# Designing a minibinder against ATP synthase subunit delta

The target was ATP synthase subunit delta: MAQAITLARPYARAAFELAQASGALAAWSQALAFAAVVAKDPRVAGLGNDPRVLTSQLVALHLPQGMGSDTPFAKFLGELAEHRRMALLPEVADLFETYKRESESQLLVKVTSAMALDAAQAEQLKTSLKRRFKREIELETQVDASLLGGVVIDTGSEVIDGSVRGRLARLSSALTA

The starting binder had this sequence: MSRMEKAREFLKELRKEKGLENMTNEEVSEVLGKEIKEGIKNPELKELFHNVLFLITLSEIDQ

Folding the sequences together gives this model.
Amino acid sequence: MAQAITLARPYARAAFELAQASGALAAWSQALAFAAVVAKDPRVAGLGNDPRVLTSQLVALHLPQGMGSDTPFAKFLGELAEHRRMALLPEVADLFETYKRESESQLLVKVTSAMALDAAQAEQLKTSLKRRFKREIELETQVDASLLGGVVIDTGSEVIDGSVRGRLARLSSALTA
Amino acid sequence: MSRMEKAREFLKELRKEKGLENMTNEEVSEVLGKEIKEGIKNPELKELFHNVLFLITLSEIDQ
């Protein structure tokens, strides 16, 4: 049996792109969370495999209260129901949340500077970091005069040490290695 | 002229001088870092050198 997440991935990507194009990420996130809860119910899972259950009945069962059957989300559910893949909804919802988090996430970047950064310098730094990491940037700044000059940038996954202190420390380490 | 504009002009002029036009970011950082380490009493000059080092870090982020 193919892994559920592998089968869910194309549906989750499609759902995310439809929601993003219409500016409805939050609405789709809530609707998918509801549908995933319904799909996890063992009584519903049995219905999803029952050939006597109509596609429209499966869609209606998974729709949030107040959402009509002619909405883009209902049509998305219809495609899953036609292929008898409603059981993938928990995995689809999880992947959708991953894509949504990536599209909205701020990367927390810790900046230590030998001299205080002004607002213009902070904006330049954000712009450069956003360009490199392709994410929105939140700066956490502090001052440490022991750097002598320059800045140290810590993204959590990478450290960019542009300080005078760091250059001297690397030179000292290389000489003793 | 803003502090960052002064730093950009300083770096640009430093690299225009004959014999210095090919200075790498590491070479500029070493020269300015040495001057900072030796002590700069003029606070405007100290700030200028720090801002040039900041610009170099920005350019390295963009690479």

All structures and binding effects described here came from prediction, not from measurement.

## Trial 1: N51->D

N51->D, in the binder's third helix, was predicted to boost binding and became the baseline. Both asparagine and aspartate hydrogen-bonded to target Q121. A charged carboxylate can be a stronger acceptor than an amide, which may explain the gain. Packing also shifted elsewhere: binder M4 reached target Q124 and binder L53 reached target V164, while binder I36 and H50 left target L148 and G150, respectively.

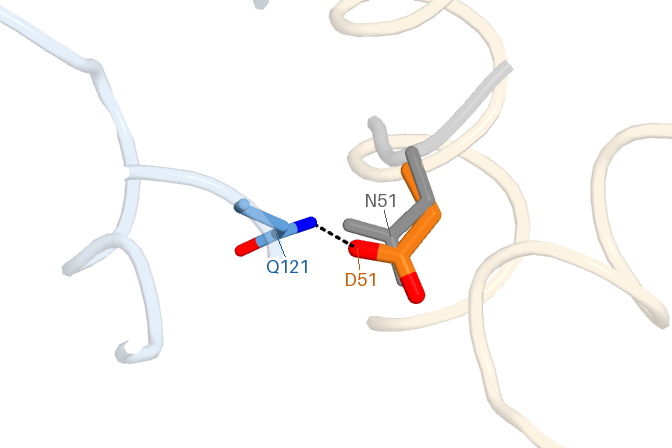
The binder's N51->D mutation is shown with target Q121, with the old side chain in gray, the new one in orange and the target in blue. Throughout, dashed lines are the polar contacts of just the one model drawn; some don't hold up in repeat predictions, and the text doesn't count them.

## Trial 2: M4->E/F49->L/L53->M/T57->I

The combination M4->E/F49->L/L53->M/T57->I was computed to be unfavorable and was dropped. In the binder's first helix, E4 replaced methionine's packing against target Q121 and Q124 with a hydrogen bond to Q124. In the third, M53 kept target V164 but lost G149, I57 extended its reach from target V151 to I160 and G162, and position 49 stayed off the interface. No single mutation could be blamed.

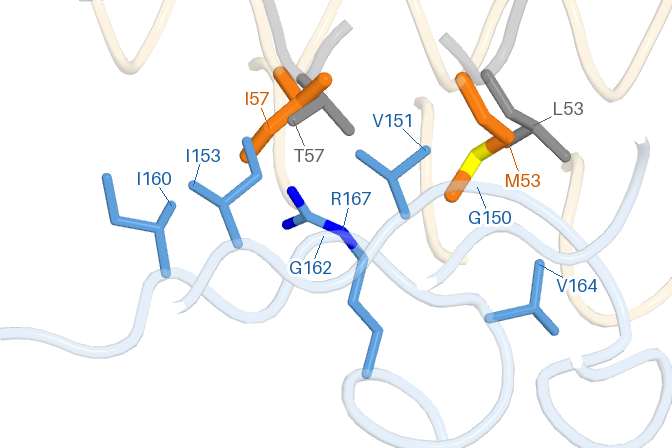
Binder mutations T57->I and L53->M are shown with target residues including V151, I160, G162 and V164.

## Trial 3: F54->A

F54->A was predicted to diminish binding sharply. From the binder's third helix, the phenylalanine ring had rested against target L117, Q121, L125 and V151, a largely hydrophobic patch. With alanine, the binder could not be placed reliably on the target. A methyl group was probably too small to cover this surface, and the baseline kept F54.

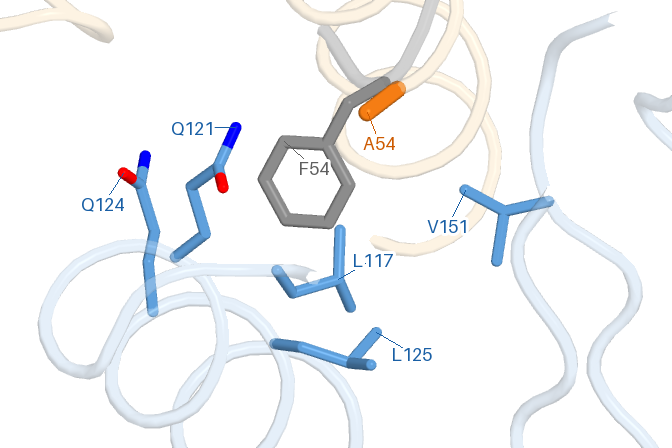
Binder mutation F54->A is shown with target L117, Q121, Q124, L125 and V151.

## Trial 4: L53->Q

Predicted binding was essentially unchanged by L53->Q, which was not kept. Glutamine retained the leucine's contact with target V164 but lost G149, so the site seemed to tolerate a polar group. Meanwhile, binder R3 traded its salt bridge with target D118 for hydrogen bonds to Q121 and the A116 backbone, and binder R8 bonded to target Q124.

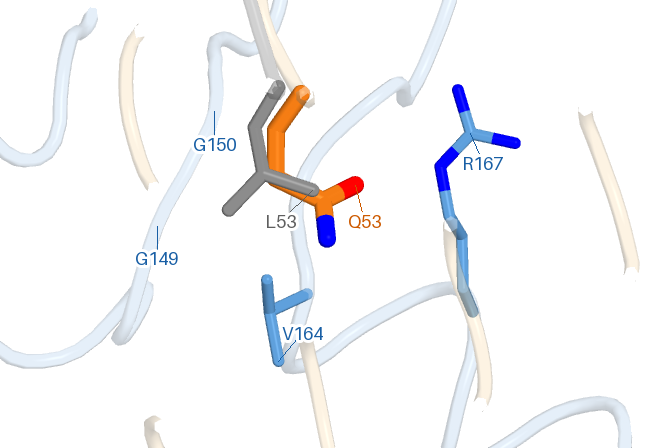
Binder mutation L53->Q is shown with target G149, G150, V164 and R167.

## Trial 5: K46->F/H50->F/F54->R/T57->Y

K46->F/H50->F/F54->R/T57->Y, all in the binder's third helix, was computed to be highly unfavorable and was discarded. No dependable binding mode emerged. In the baseline, K46 had no lasting target contact, H50 lay against target M115, and F54 and T57 both touched target V151. Placing a charge on the hydrophobic patch and adding bulk beside it were plausible causes, but their effects could not be separated.

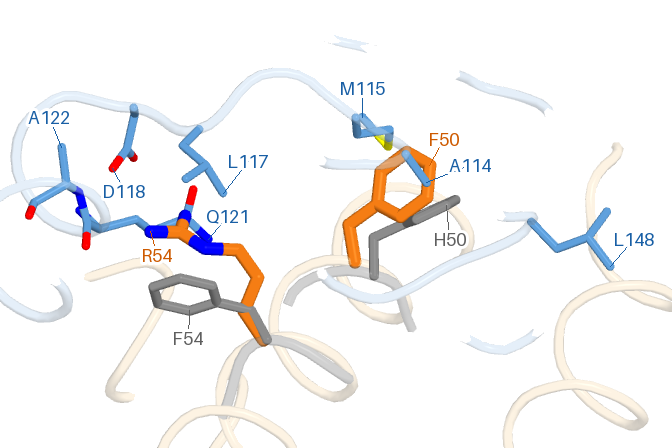
Binder mutations F54->R and H50->F, with the variant laid onto the earlier design's pose, are shown near target M115, L117, Q121 and L148.

## Trial 6: E30->K/K46->R/E47->I/S59->K

With E30->K/K46->R/E47->I/S59->K, computed binding stayed about level, and the baseline stood. In the binder's second helix, E30 had packed against target L171, whereas K30 only grazed L168 and L171. In the third, R46 and I47 merely brushed target M115, and position 59 remained out of contact. These positions may have been too peripheral to matter much, or their effects may have cancelled.

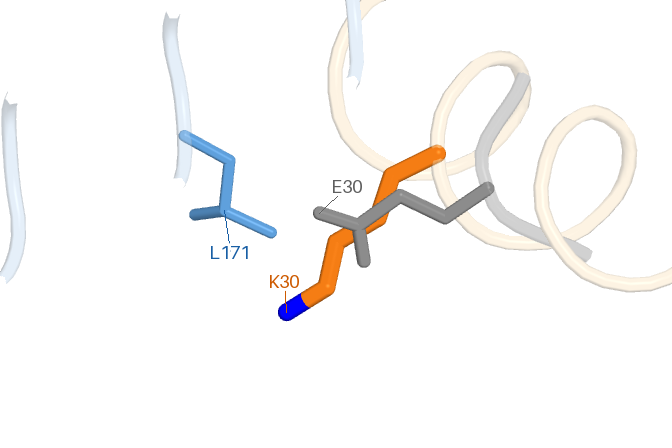
Binder mutation E30->K is shown with target L171.

## Trial 7: T57->W

A large loss of binding was predicted for T57->W, so threonine stayed. Binder T57 had sat against V151, on a strand of the target, and the tryptophan variant yielded no trustworthy complex. The likely reason was steric: an indole ring needs far more room than threonine and could have kept the third helix from seating.

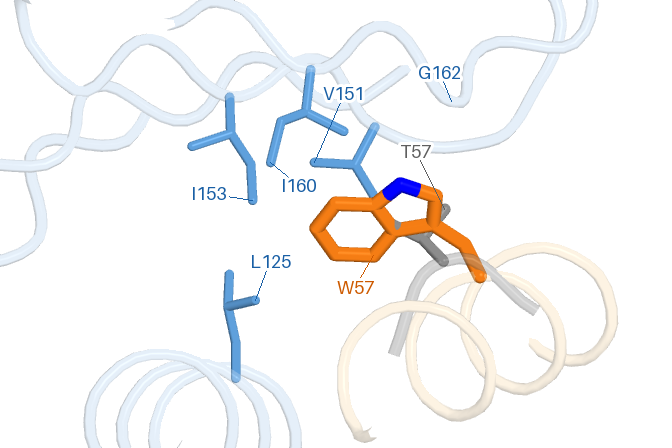
Binder mutation T57->W is shown with target L125, V151, I153, I160 and G162.

## Trial 8: L53->I

L53->I was computed to be favorable and joined N51->D in the baseline. Leucine had packed against target G149 and V164, while isoleucine made only light contact with target G150, G162, V164 and R167. Binder R3 and R8 rearranged as they had with L53->Q, which brought no gain. The contacts therefore did not explain the improvement, although the β-branched shape may have suited this spot better.

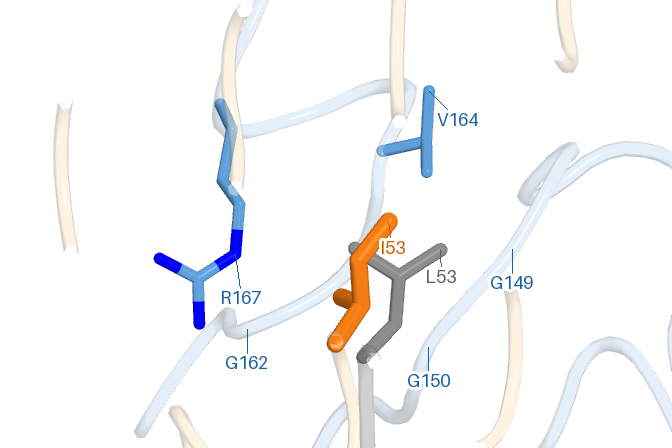
Binder mutation L53->I is shown with target G149, G150, G162, V164 and R167.

## Trial 9: I56->W

I56->W, in the binder's third helix, was predicted to diminish binding greatly and was set aside. Either side chain only skimmed target R167, so the larger ring added no useful packing. Binder I53 settled against target G150 and V164, but binder R3 and R8 lost their hydrogen bonds, with R3 returning to target D118. The bulk may have shifted the binder, though the local contacts did not account for so large a penalty.

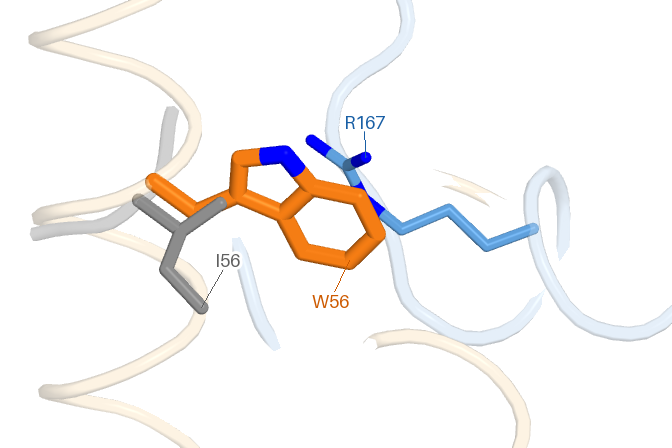
Binder mutation I56->W is shown with target R167.

## Trial 10: E30->Q

E30->Q was computed to be roughly neutral and was not adopted. Glutamine kept the contact with target L171, packed against target R167 and hydrogen-bonded to its backbone. Unlike glutamate, an amide can donate a hydrogen bond to a backbone carbonyl. Binder E26 also formed a salt bridge with target R170, yet this richer network brought no clear predicted gain.

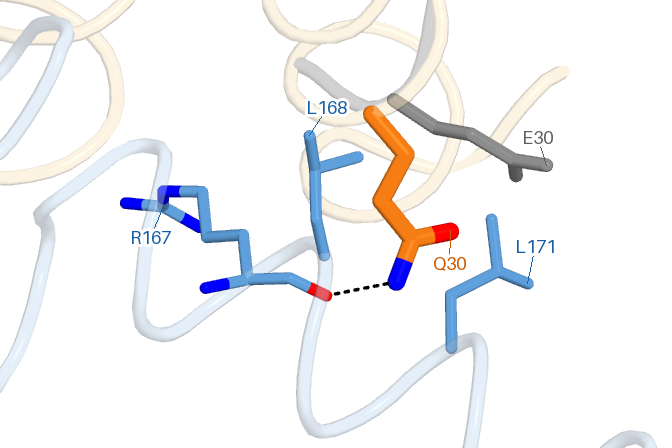
Binder mutation E30->Q is shown with target R167, L168 and L171.

## Trial 11: R3->Y

For R3->Y, in the binder's first helix, the computed effect was strongly unfavorable, and arginine was retained. It had hydrogen-bonded to target Q121 and the A116 backbone, whereas tyrosine scarcely reached target D118. Binder M4 also lost target Q121, and binder R8 lost target Q124. A long, flexible, positive side chain may have helped hold this helix near the acidic D118 in a way a rigid ring could not.

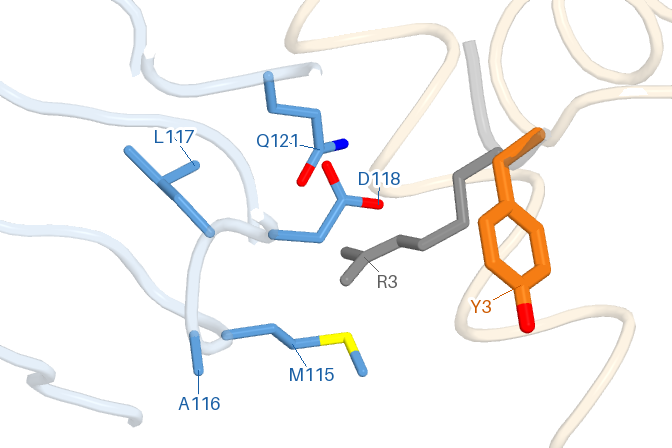
Binder mutation R3->Y is shown with target A116, D118, Q121 and their neighbors.

## Trial 12: E30->Q/F49->K/L55->V/S59->E

Together, E30->Q/F49->K/L55->V/S59->E were predicted to boost binding, and all four entered the baseline. Binder Q30 again engaged target R167 and L171, and binder E26 again paired with target R170. Binder I53 packed against target G150 and V164, while binder R3 lost its hydrogen bonds.

Positions 49, 55 and 59 in the binder's third helix made no sustained target contact before or after. Since E30->Q alone had been neutral, the other mutations presumably contributed indirectly, perhaps through helix packing or surface charge, but none could be credited individually.

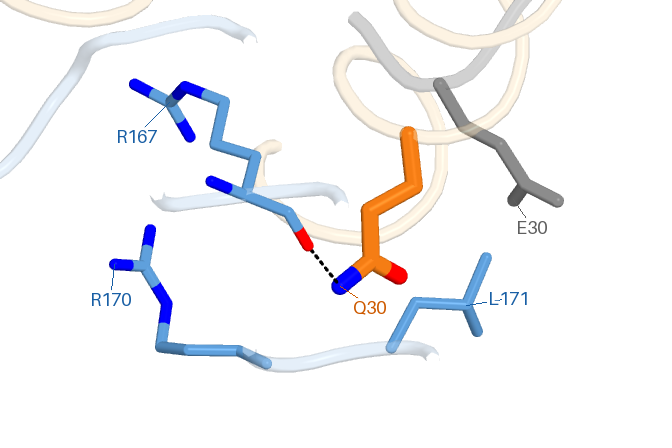
Binder mutation E30->Q is shown with target R167, R170 and L171.

## Trial 13: R8->D/F54->W/I56->V/E60->A

R8->D/F54->W/I56->V/E60->A was predicted to diminish binding severely and was rejected. The variant had no reliable placement on the target. It altered the binder's R8 hydrogen bond to target Q124, its F54 packing on the hydrophobic patch and its light I56 contact with target R167, and removed the salt bridge from E60 to R167. Tryptophan may have been too large for the patch, but several explanations were possible.

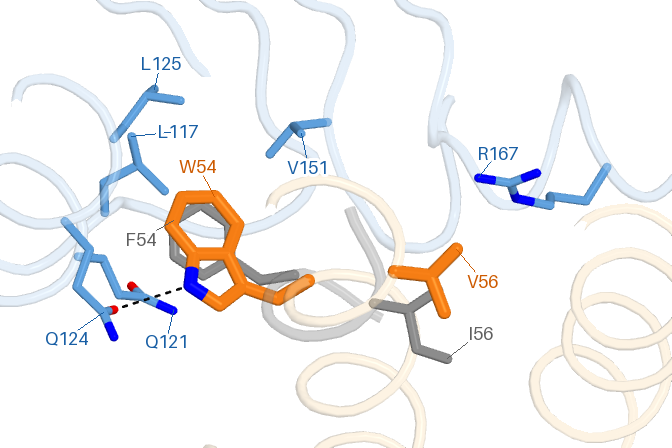
Binder mutations F54->W and I56->V are shown with target L117, Q121, L125, V151 and R167.

## Trial 14: R8->S/E26->W/S29->E/F54->D

Computed binding fell steeply with R8->S/E26->W/S29->E/F54->D, and the baseline was unchanged. Again, no credible complex was obtained. Binder E26 had formed salt bridges with target R167 and R170, binder S29 had hydrogen-bonded to R167, and binder R8 to target Q124. Aspartate at position 54 would also put a charge against nonpolar side chains, which is generally costly. Any of these changes could have contributed.

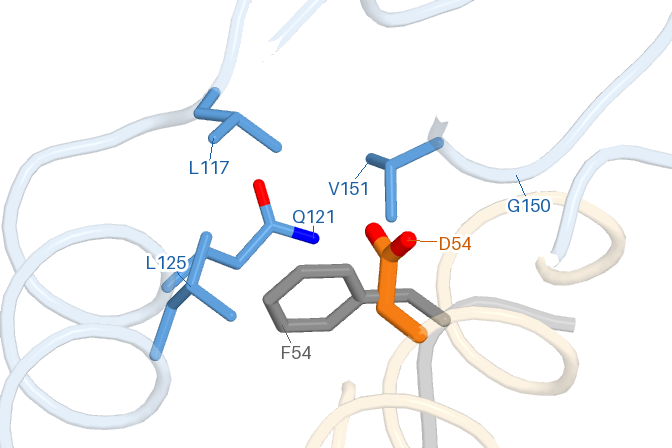
Binder mutation F54->D, with the variant laid onto the earlier design's pose, is shown with target L117, Q121, L125, G150 and V151.

## Trial 15: T57->Y

On its own, T57->Y was computed to be very unfavorable and was not carried forward. In this baseline, binder T57 packed against target V151 and hydrogen-bonded to R167 and the G162 backbone. Tyrosine spread across target V151, I153, I160 and G162 and bonded to the I160 backbone, but lost threonine's hydrogen bonds. Together with T57->W, this suggested that a compact side chain mattered more here than broad coverage.

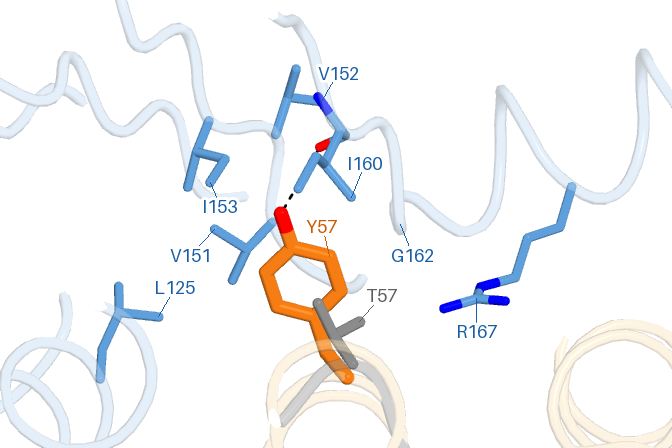
Binder mutation T57->Y is shown with target residues including V151, I153, I160, G162 and R167.

## Trial 16: E26->R

The charge reversal E26->R, in the binder's second helix, was predicted to diminish binding substantially. The salt bridges to target R167 and R170 disappeared, and arginine found no stable partner. Binder Q30 also lost target R167, and binder K37 lost target L148. Repulsion between like charges probably loosened this helix from the target, and E26 was retained.

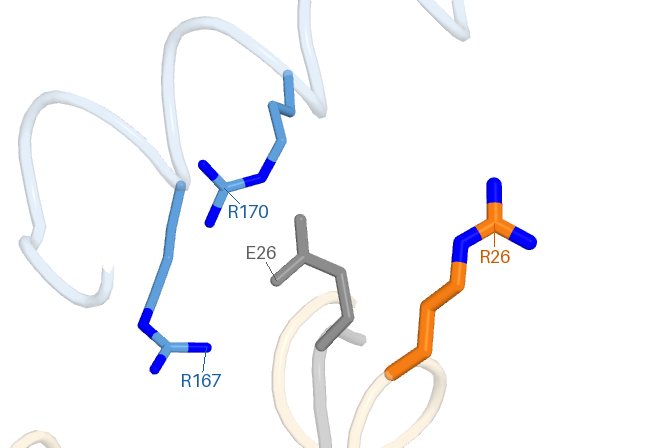
Binder mutation E26->R is shown with target R167 and R170.

## Trial 17: F54->L

F54->L left predicted binding about the same, so the baseline kept phenylalanine. Leucine still packed against target Q121 and V151 but no longer reached L117 or L125. Binder H50 gained hydrogen bonds to target S113 and the G150 backbone, which may have compensated. Set beside F54->A, the result suggested that this position needed hydrophobic bulk, though not necessarily an aromatic ring.

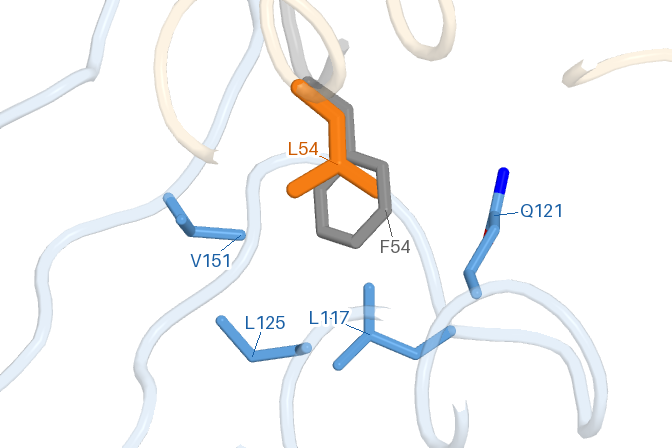
Binder mutation F54->L is shown with target L117, Q121, L125 and V151.

## Trial 18: E60->T

E60->T, late in the binder's third helix, was computed to be markedly unfavorable and was dropped. Glutamate had formed a salt bridge with target R167, whereas the short, neutral threonine only brushed target R132 and R167. Binder Q30 also lost its bond to the R167 backbone, suggesting that E60 had helped organize the contacts around that arginine.

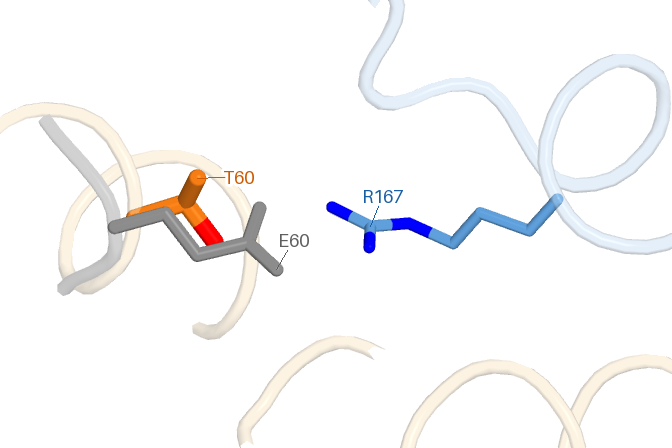
Binder mutation E60->T is shown with target R167.

## The final design

The best design came from trial 12 and carried E30->Q/F49->K/N51->D/L53->I/L55->V/S59->E. It was predicted to bind far better than the start, with a confidently modelled interface.

Its sequence was: MSRMEKAREFLKELRKEKGLENMTNEEVSQVLGKEIKEGIKNPELKELKHDVIFVITLEEIDQ

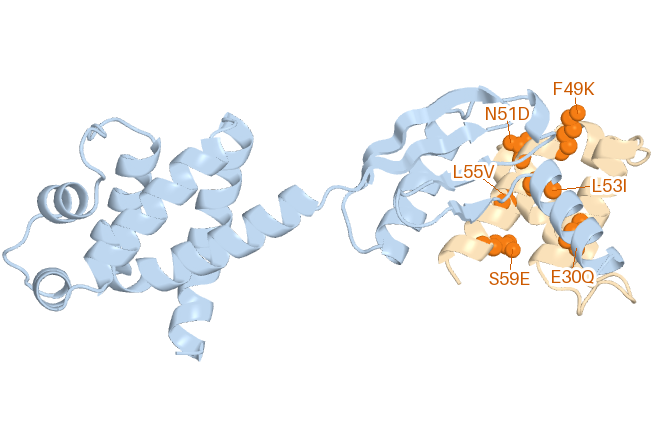
The whole final complex is shown with the target in pale blue, the binder in pale orange and the side chains that differ from the start as orange spheres.

## What this target wants from a binder

The predictions favored a hydrophobic face on the binder's third helix. Position 54 needed phenylalanine or leucine over the patch around target V151, and isoleucine was preferred at 53, beside target G150 and V164. Position 57 did best as a compact threonine, bonded to target G162 and R167. Binder L58 and I61 extended this face along the target helix from Q124 to R132, although neither was varied.

Around it, the predictions favored matched polar partners: glutamates at binder 26 and 60 for target R167, with E26 also reaching R170, and aspartate at 51 for target Q121. Binder S29 and Q30 completed the network around R167. Arginine was preferred to tyrosine at binder position 3, although it had no steady contact in the final model.

The changes to avoid, by these predictions, were shrinking F54 to alanine, placing large aromatics at 56 or 57, and removing or reversing the negative charges facing the target's arginines. Charged residues at 54 were also suspect, but were tried only in combinations.